# Designing a minibinder for a HicB family antitoxin

The target is a type II toxin-antitoxin system HicB family antitoxin from Planctomycetia.

Target sequence: MTDLPTTSKKDQPAFGCVVYVSRTESGRAQGRVANLDGVETEGASERDVLSTIVREVRARIAEHMEREEEVPWLDPPAEKGPGEVKRFLPLHL

Starting binder sequence: SIRRFIIMLRSFLQFLRVKYADELKENGEFAKKYENIFKEVEEIIEKSKMTPEEIEKIKEGAREVFKKKGFALYDYEKFIENYDKSVQ

Computed backbone of the complex, before any changes:
């Protein structure tokens, strides 16, 4: 998946996250990251949700890198639930 | 720093797990190969001294693991290329 506003052409992906996207009862988009705890959001569209998630994940990775701490990737990733669609998001800082 | 390199290498291993998740789920021999690669690379990391000089030893050791197992060597070489550019 490469249609998100994430990176410049010079940067190559070094990280990957798995996102489960779905719809709320009201029809809004929502998403949660399967392989990093505590990243989830809701928005008007899937595009908005994924854009927010990329920014949040990038910020968390950057925080861990600055502190020279392991990124707490969840391994294995959380399982997909009913009504969710899996998205793989390659990214880098 | 060697700590930054190790963090990125471990994150790269997780990247491979999520990139090839379907194959890992559906192919027991492939899953076994991946787990062996992961274990061997992690052992190289754990046995290393935490000095900058060890980065090149880890790079070459990990490269040999990927090469010997015949899995994801191209992905690994792109990761190293990107890491090298990031420290320039």
């Amino acid at each position: 998946m490469t249609d998100l506003p994430t990176t410049s052409k010079k940067d190559q992906p070094a990280f990957g996250c798995v996102v489960y996207v779905s719809r709320t009862e009201s029809g809004r988009a929502q998403g949660r990251v399967a392989n990093l705890d505590g990243v989830e959001t809701e928005g008007a569209s899937e595009r908005d949700v994924l854009s927010t998630i990329v920014r949040e994940v990038r910020a968390r990775i950057a925080e861990h890198m600055e502190r020279e701490e392991e990124v707490p990737w969840l391994d294995p990733p959380a399982e997909k639930g009913p009504g969710e669609v899996k998205r793989f998001l390659p990214l880098h800082l | 720093s060697i700590r930054r390199f190790i963090i990125m290498l471990r994150s790269f291993l997780q990247f491979l797990r999520v990139k090839y998740a379907d194959e890992l789920k559906e192919n027991g021999e492939f899953a076994k190969k991946y787990e062996n690669i992961f274990k061997e690379v992690e052992e190289i990391i754990e046995k290393s001294k935490m000095t900058p000089e060890e980065i090149e030893k880890i790079k070459e050791g990990a490269r040999e693991v990927f090469k010997k197992k015949g899995f994801a060597l191209y992905d690994y070489e792109k990761f190293i290329e990107n890491y090298d550019k990031s420290v320039q």

All structures and binding outcomes here are computed predictions, and none has been measured in an experiment.

## Helix 1 and the target's acidic loop

What does p.Arg17Lys + p.Tyr74Glu, in binder helices 1 and 4, do to the starting design?

Result: The variant ranks higher and becomes the working design. Lys17 keeps arginine's salt bridge to target Asp75, and binder position 74 has no steady contact before or after, so the contacts do not explain the gain.

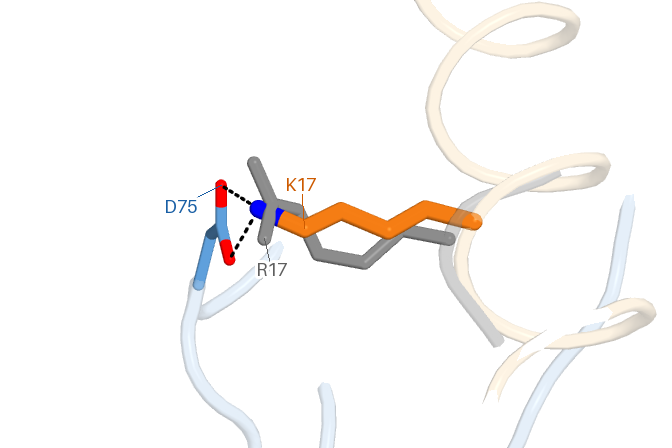
The p.Arg17Lys mutation is shown beside target Asp75, with the old side chain gray, the new one orange and the target blue. In every panel, a dashed line is a polar contact in that particular model; a bond that most other predictions lack is treated as absent in the text.

How does p.Arg4Glu + p.Phe15Leu + p.Asp22Met, all in helix 1, compare with the working design?

Result: Computed binding goes down sharply, and the variant is dropped. Binder Arg4 had hydrogen-bonded to the backbone of target Met65, and binder Phe15 had rested against target Pro13, Phe15 and Phe88. No reliable complex emerges. Repulsion between the new Glu4 and target Glu68 is one possible cause.

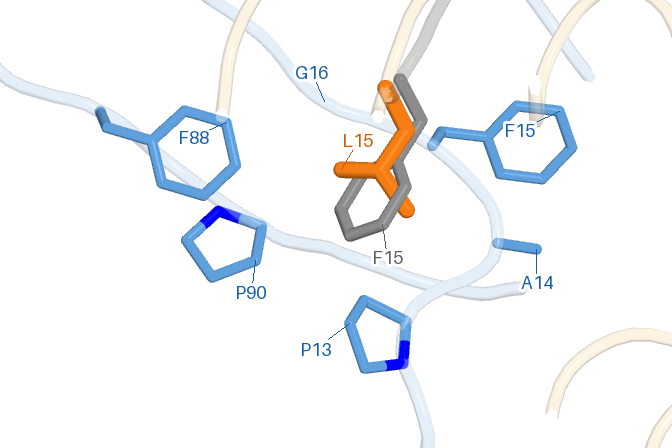
The p.Phe15Leu site appears with target Pro13, Phe15 and Phe88.

What follows from p.Ser1Tyr + p.Arg4His + p.Lys17Tyr, at the binder's N-terminus and along helix 1?

Result: The calculation strongly disfavors this set, which is discarded. The binder cannot be placed with confidence. Ser1 had hydrogen-bonded to target Glu68, and Tyr17 cannot form lysine's salt bridge to target Asp75. Giving up two positive charges probably suits this acidic surface poorly.

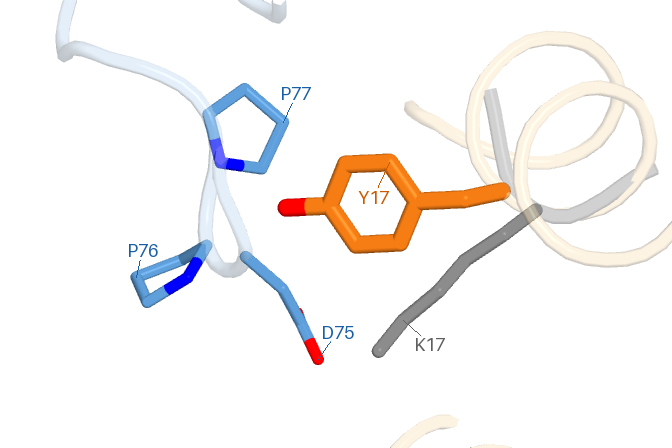
Target Asp75, Pro76 and Pro77 are drawn around p.Lys17Tyr.

Where does p.Ile7Gln + p.Arg10Tyr + p.Lys78Gln, in helices 1 and 4, rank?

Result: It ranks far lower, leaving the working design as it is. Binder Ile7 had nestled among target Met65, Glu68, Glu69 and Glu70, Arg10 had paired with target Glu70, and Lys78 had met target Gln12. With no trustworthy arrangement to inspect, lost nonpolar packing and lost charge are both plausible causes.

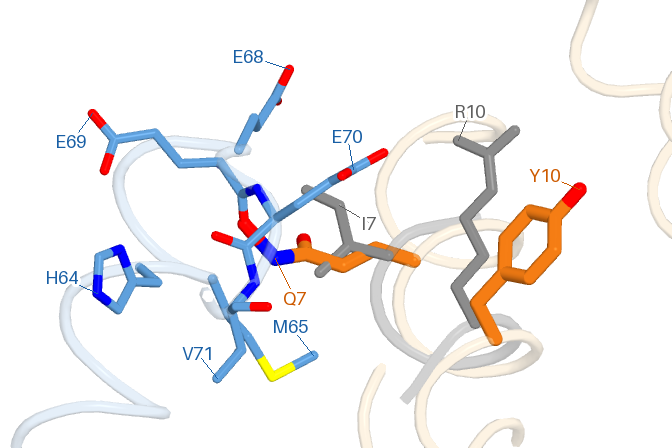
The view shows p.Ile7Gln + p.Arg10Tyr with target Met65 and Glu68 to Glu70.

## Helix 4 and the nonpolar face of helix 1

How does the calculation treat p.Ala21Tyr + p.Asn82Ala + p.Lys85Leu, in helices 1 and 4?

Result: Computed binding is about the same, and the variant is not kept. Tyr21 reaches target Pro77, while Ala82 gives up asparagine's hydrogen bond to the backbone of target Gln12. Gain and loss may cancel. Binder position 85 stays out of steady contact.

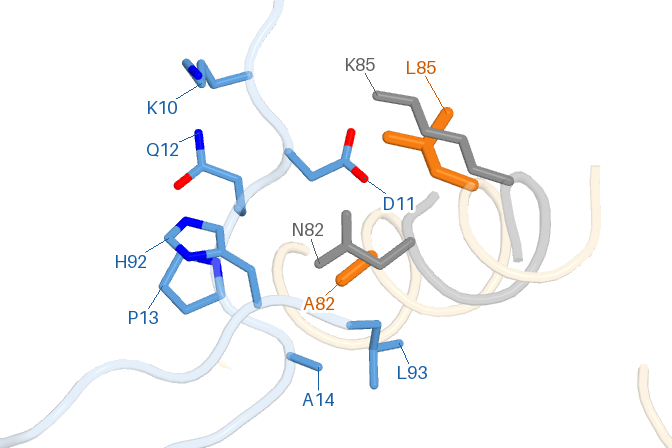
Here p.Asn82Ala + p.Lys85Leu is drawn with target Gln12, Pro13, Ala14 and Leu93.

What happens with two leucines in helix 1, p.Arg4Leu + p.Phe15Leu?

Result: The ranking hardly moves, and the working design stands. Leu4 still touches target Met65 but loses the hydrogen bond, and Leu15 fits against target Ala14, Phe15, Gly16 and Phe88. Since Leu15 is tolerated here, the earlier drop more likely involves p.Arg4Glu or p.Asp22Met.

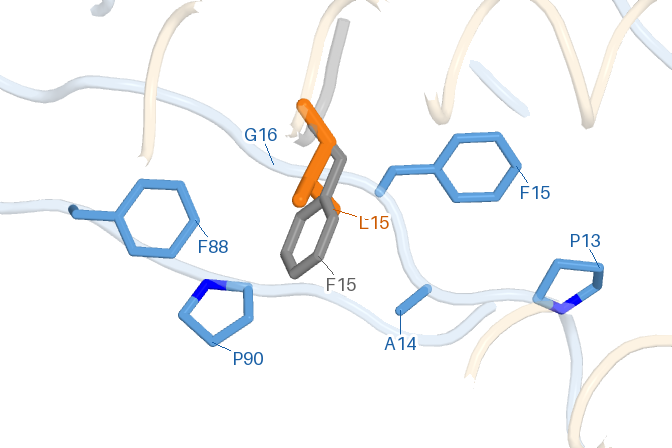
Target Ala14, Phe15, Gly16 and Phe88 frame p.Phe15Leu.

How does p.Arg4Glu + p.Ile7Met, early in helix 1, fare?

Result: It is strongly disfavored by the calculation and set aside. Both original residues had leaned on target Met65, and no dependable complex is predicted without them. Glu4 again accompanies a large drop, consistent with charge repulsion, though flexible Met7 may contribute.

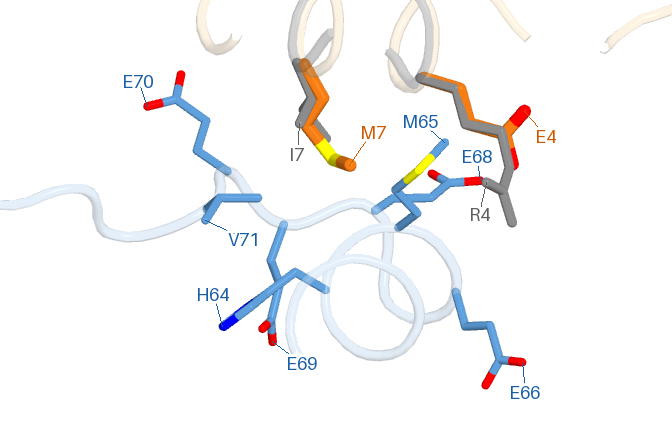
The pair p.Arg4Glu + p.Ile7Met appears with target Met65, Glu66 and Glu68 to Glu70.

What is the effect of p.Ser11Asn + p.Phe12Ser + p.Phe15Gln, midway along helix 1?

Result: Computed binding goes down steeply, and nothing is carried forward. Binder Ser11 had sat against target Phe15 and hydrogen-bonded to target Trp73, while Phe12 only grazed target Ala14. The new placement is uncertain, but swapping two phenylalanines for polar residues probably weakens packing against the target's aromatic patch or within the binder.

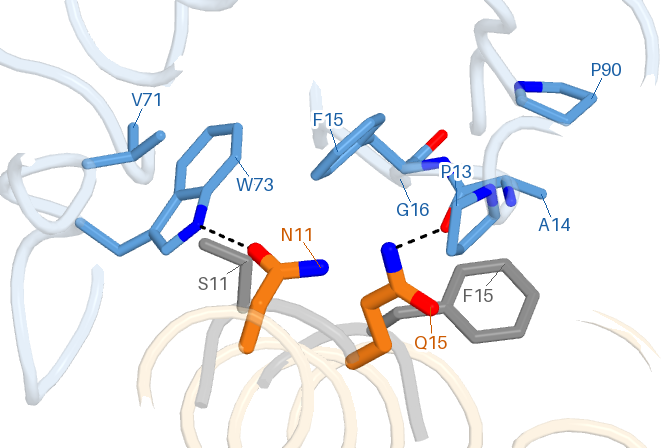
Target Pro13, Phe15 and Trp73 are shown with p.Ser11Asn + p.Phe15Gln.

Does p.Ile7Lys + p.Ser11Phe, on neighboring turns of helix 1, change the ranking?

Result: The variant ranks lower and is dropped. Phe11 reaches target Ile61 and Leu91 but loses the hydrogen bond to target Trp73. Lys7 keeps touching target Met65 and bonds to the backbone of target Glu69. The binder shifts, and its Ser1, Arg3 and Arg10 lose contacts with target Glu68 and Glu70, perhaps because the bulky ring displaces the helix.

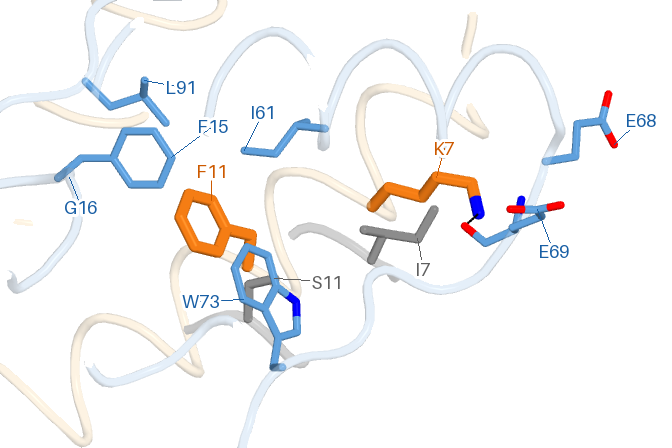
The close-up places p.Ile7Lys + p.Ser11Phe among target Phe15, Ile61, Glu69, Trp73 and Leu91.

## Helix 2 and the contacts around target Met65

What comes of p.Phe30Leu + p.Phe38Lys, both in helix 2?

Result: Computed binding goes up, and both mutations join the working design. Neither phenylalanine had a steady target contact, nor does Leu30. Lys38 just brushes target Asp75, so charge attraction may help, but the contacts explain little.

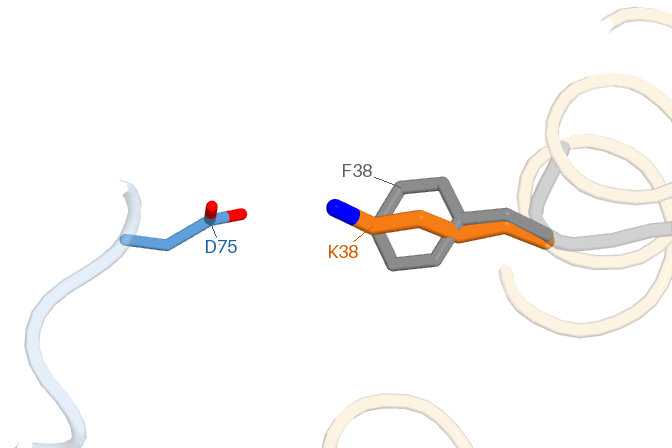
The p.Phe38Lys mutation is drawn with target Asp75.

How does p.Met8Ala + p.Asn82Lys, in helices 1 and 4, compare?

Result: The calculation disfavors it, so Met8 and Asn82 stay. Short Ala8 scarcely reaches target Met65, against which methionine had packed. Lys82 still touches target Gln12 but loses the hydrogen bond to its backbone. Either loss could matter.

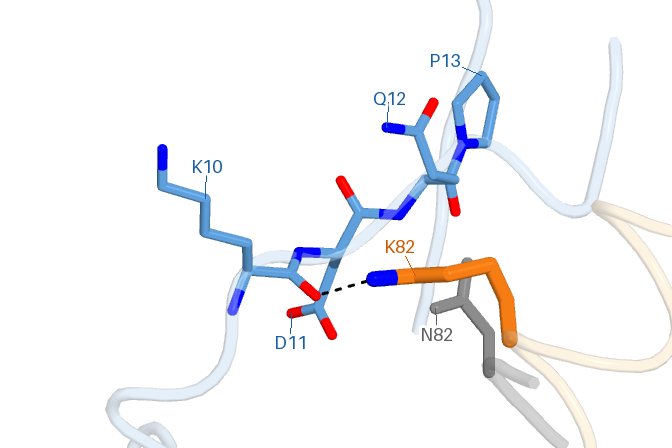
Target Lys10 through Pro13 appear beside p.Asn82Lys.

What does p.Ile7Phe + p.Val18Ala, one larger and one smaller side chain in helix 1, do?

Result: It ranks far lower and is discarded. Phe7 keeps target Met65 but trades target Glu68, Glu69 and Glu70 for Phe15 and Val71. Binder Ala18 no longer reaches target Val18. Binder Met8 also loses target Met65, and Ser11 its bond to target Trp73. Despite new polar contacts from binder Gln14 and Asp22, the altered shapes seem to fit poorly.

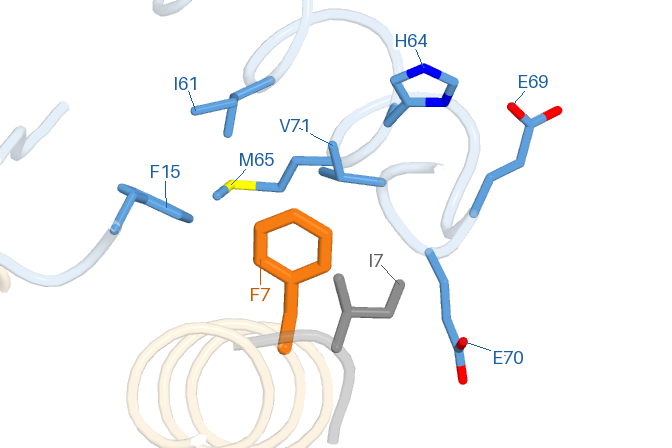
The p.Ile7Phe site is shown with target Phe15, Met65, Glu69, Glu70 and Val71.

Where does p.Arg3Lys + p.Asn36Lys, in helices 1 and 2, land?

Result: It ranks about level with the working design and is not adopted. Lys3 lies against target Glu68 as arginine did, with the same charge, and binder position 36 has no steady contact either way.

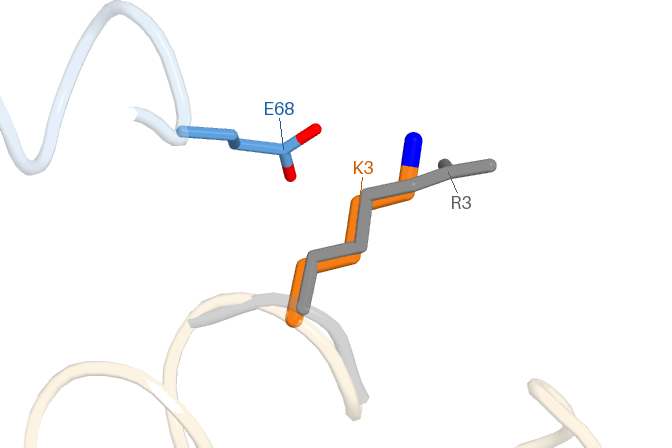
Target Glu68 is drawn next to p.Arg3Lys.

How does computed binding respond to p.Arg3Gly + p.Arg4Gln, near the start of helix 1?

Result: It goes down, and both arginines stay. Gln4 still rests on target Met65 and hydrogen-bonds to its backbone, but Gly3 nearly loses target Glu68. Reduced positive charge and glycine's tendency to loosen helices are possible reasons.

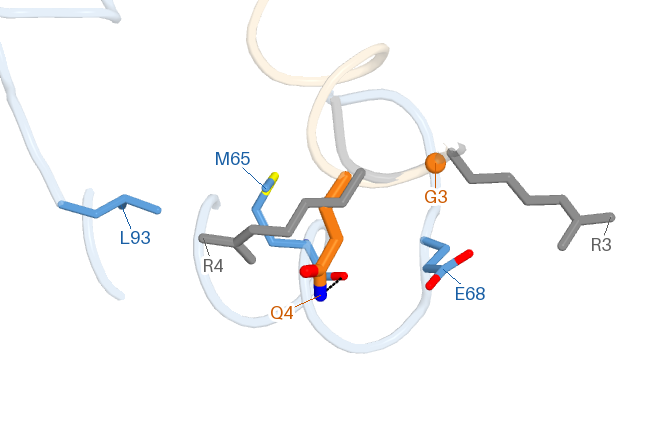
The view shows p.Arg3Gly + p.Arg4Gln with target Met65 and Glu68.

## Helices 1 and 4 along the target's strands and loops

What happens with p.Leu24Met + p.Asp75Leu, in binder helices 1 and 4?

Result: The variant is favored by the calculation and becomes the working design. Neither position holds a steady contact before or after, so the effect appears indirect, perhaps through removal of a negative charge. Elsewhere, binder Phe15 gains target Gly16 and Asp22 forms a salt bridge with target Lys86, while Arg3 loses target Glu68.

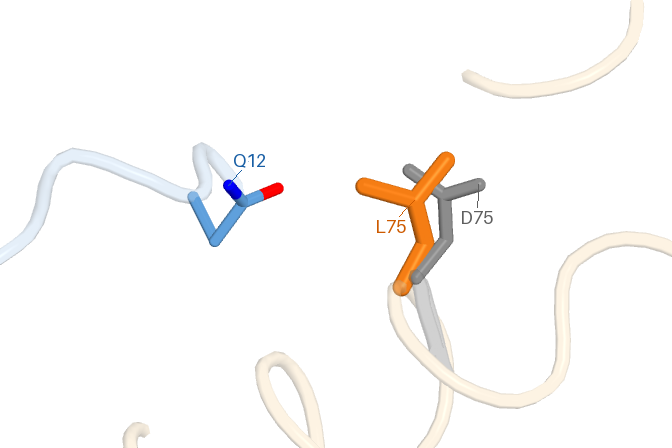
The binder's p.Asp75Leu mutation appears with target Gln12.

How does p.Gln14Arg + p.Lys19Met + p.Glu29Lys, in helices 1 and 2, fare?

Result: This set ranks lower and is left behind. Arg14 keeps target Trp73 and adds a salt bridge to target Asp75, Met19 keeps target Phe88, and Lys29 has no steady contact. The binder shifts and its Val18 loses target Gly16, but the contacts give no clear cause.

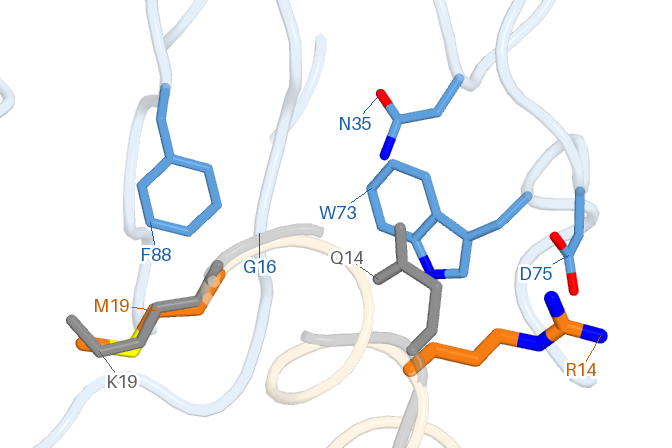
Target Trp73, Asp75 and Phe88 are drawn with p.Gln14Arg + p.Lys19Met.

What does p.Ser1Arg + p.Leu75His, at the N-terminus and in helix 4, bring?

Result: Computed binding goes down, so the working design is unchanged. Arg1 replaces serine's hydrogen bond to target Glu68 with a salt bridge, and binder position 75 still lacks a steady contact. These contacts leave the drop unexplained.

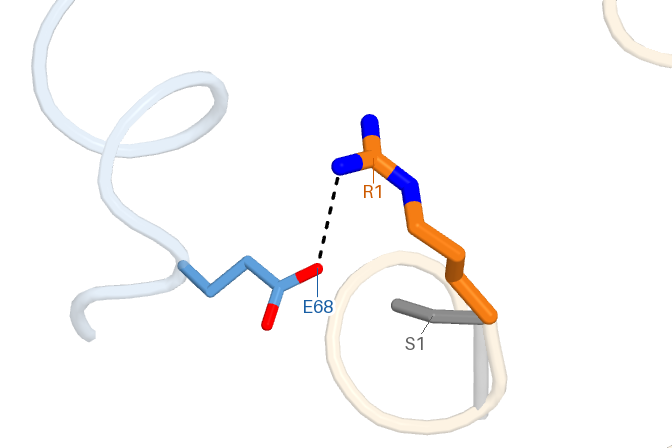
The p.Ser1Arg mutation is shown beside target Glu68.

Where does p.Phe15Ile + p.Met24Leu + p.Phe79Tyr, in helices 1 and 4, rank?

Result: It ranks higher, and all three mutations are kept. Ile15 retains target Pro13 and Phe15, exchanging target Gly16 and Phe88 for Ala14. Unlike phenylalanine, Tyr79 lies against target Gln12 and Ala14 and hydrogen-bonds to the latter's backbone, presumably through its hydroxyl. The restored Leu24 has no steady contact. The binder shifts, bringing Met8 onto target Ala14 and Phe15 but breaking the links from Ser11 to target Trp73 and Asp22 to target Lys86. No single mutation can take the credit.

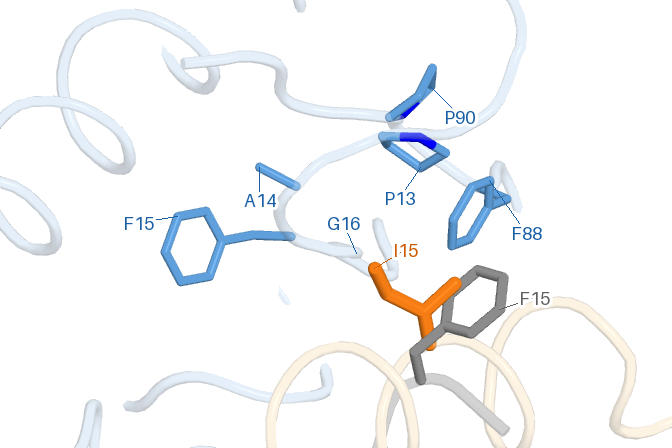
Target Pro13, Ala14, Phe15 and Phe88 surround p.Phe15Ile.

## The whole interface

That last variant is the best overall and ranks far higher than the start, with a confidently predicted interface. It carries p.Phe15Ile + p.Arg17Lys + p.Phe30Leu + p.Phe38Lys + p.Tyr74Glu + p.Asp75Leu + p.Phe79Tyr.

Final binder sequence: SIRRFIIMLRSFLQILKVKYADELKENGELAKKYENIKKEVEEIIEKSKMTPEEIEKIKEGAREVFKKKGFALELYEKYIENYDKSVQ

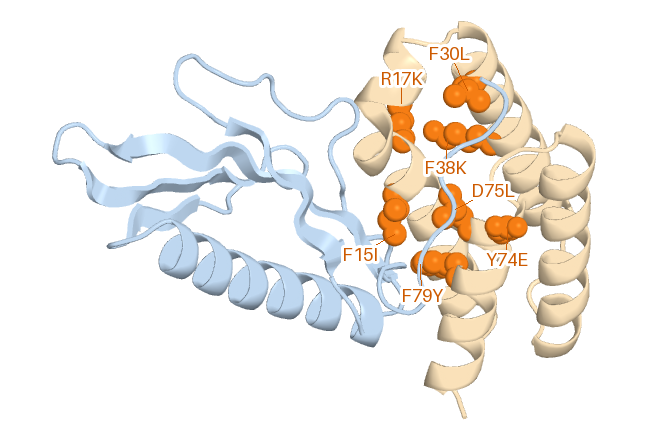
The whole complex shows the target in pale blue and the binder in pale orange, with side chains that differ from the start as orange spheres.

The predictions favor a helix 1 with a closely fitted, largely nonpolar face. Binder Ile7 and Met8 meet target Met65, small Ser11 lies against target Phe15, and binder Val18 meets target Val18 and Phe88. Binder position 15 accepts hydrophobic phenylalanine, leucine or isoleucine. Around this face, the calculation favors partners for the target's acidic loop: Ser1 and positive side chains at positions 3 and 4 near target Glu68, Arg10 for target Glu70, and lysine or arginine at 17 for target Asp75.

In helix 4, the favored design uses Tyr79 and Asn82 to hydrogen-bond to the target backbone at Ala14 and Gln12. Binder Leu30 and Leu75 rest on the target's N-terminal loop in the final model, although neither has a steady contact when introduced.

Because the mutations come in groups, the cautions are inferences. The predictions disfavor variants that put glutamate at binder position 4, replace Ile7, enlarge Ser11, shrink Met8 or Val18, make positions 12 and 15 polar, or strip several positive charges from helix 1. An added salt bridge does not by itself ensure stronger computed binding.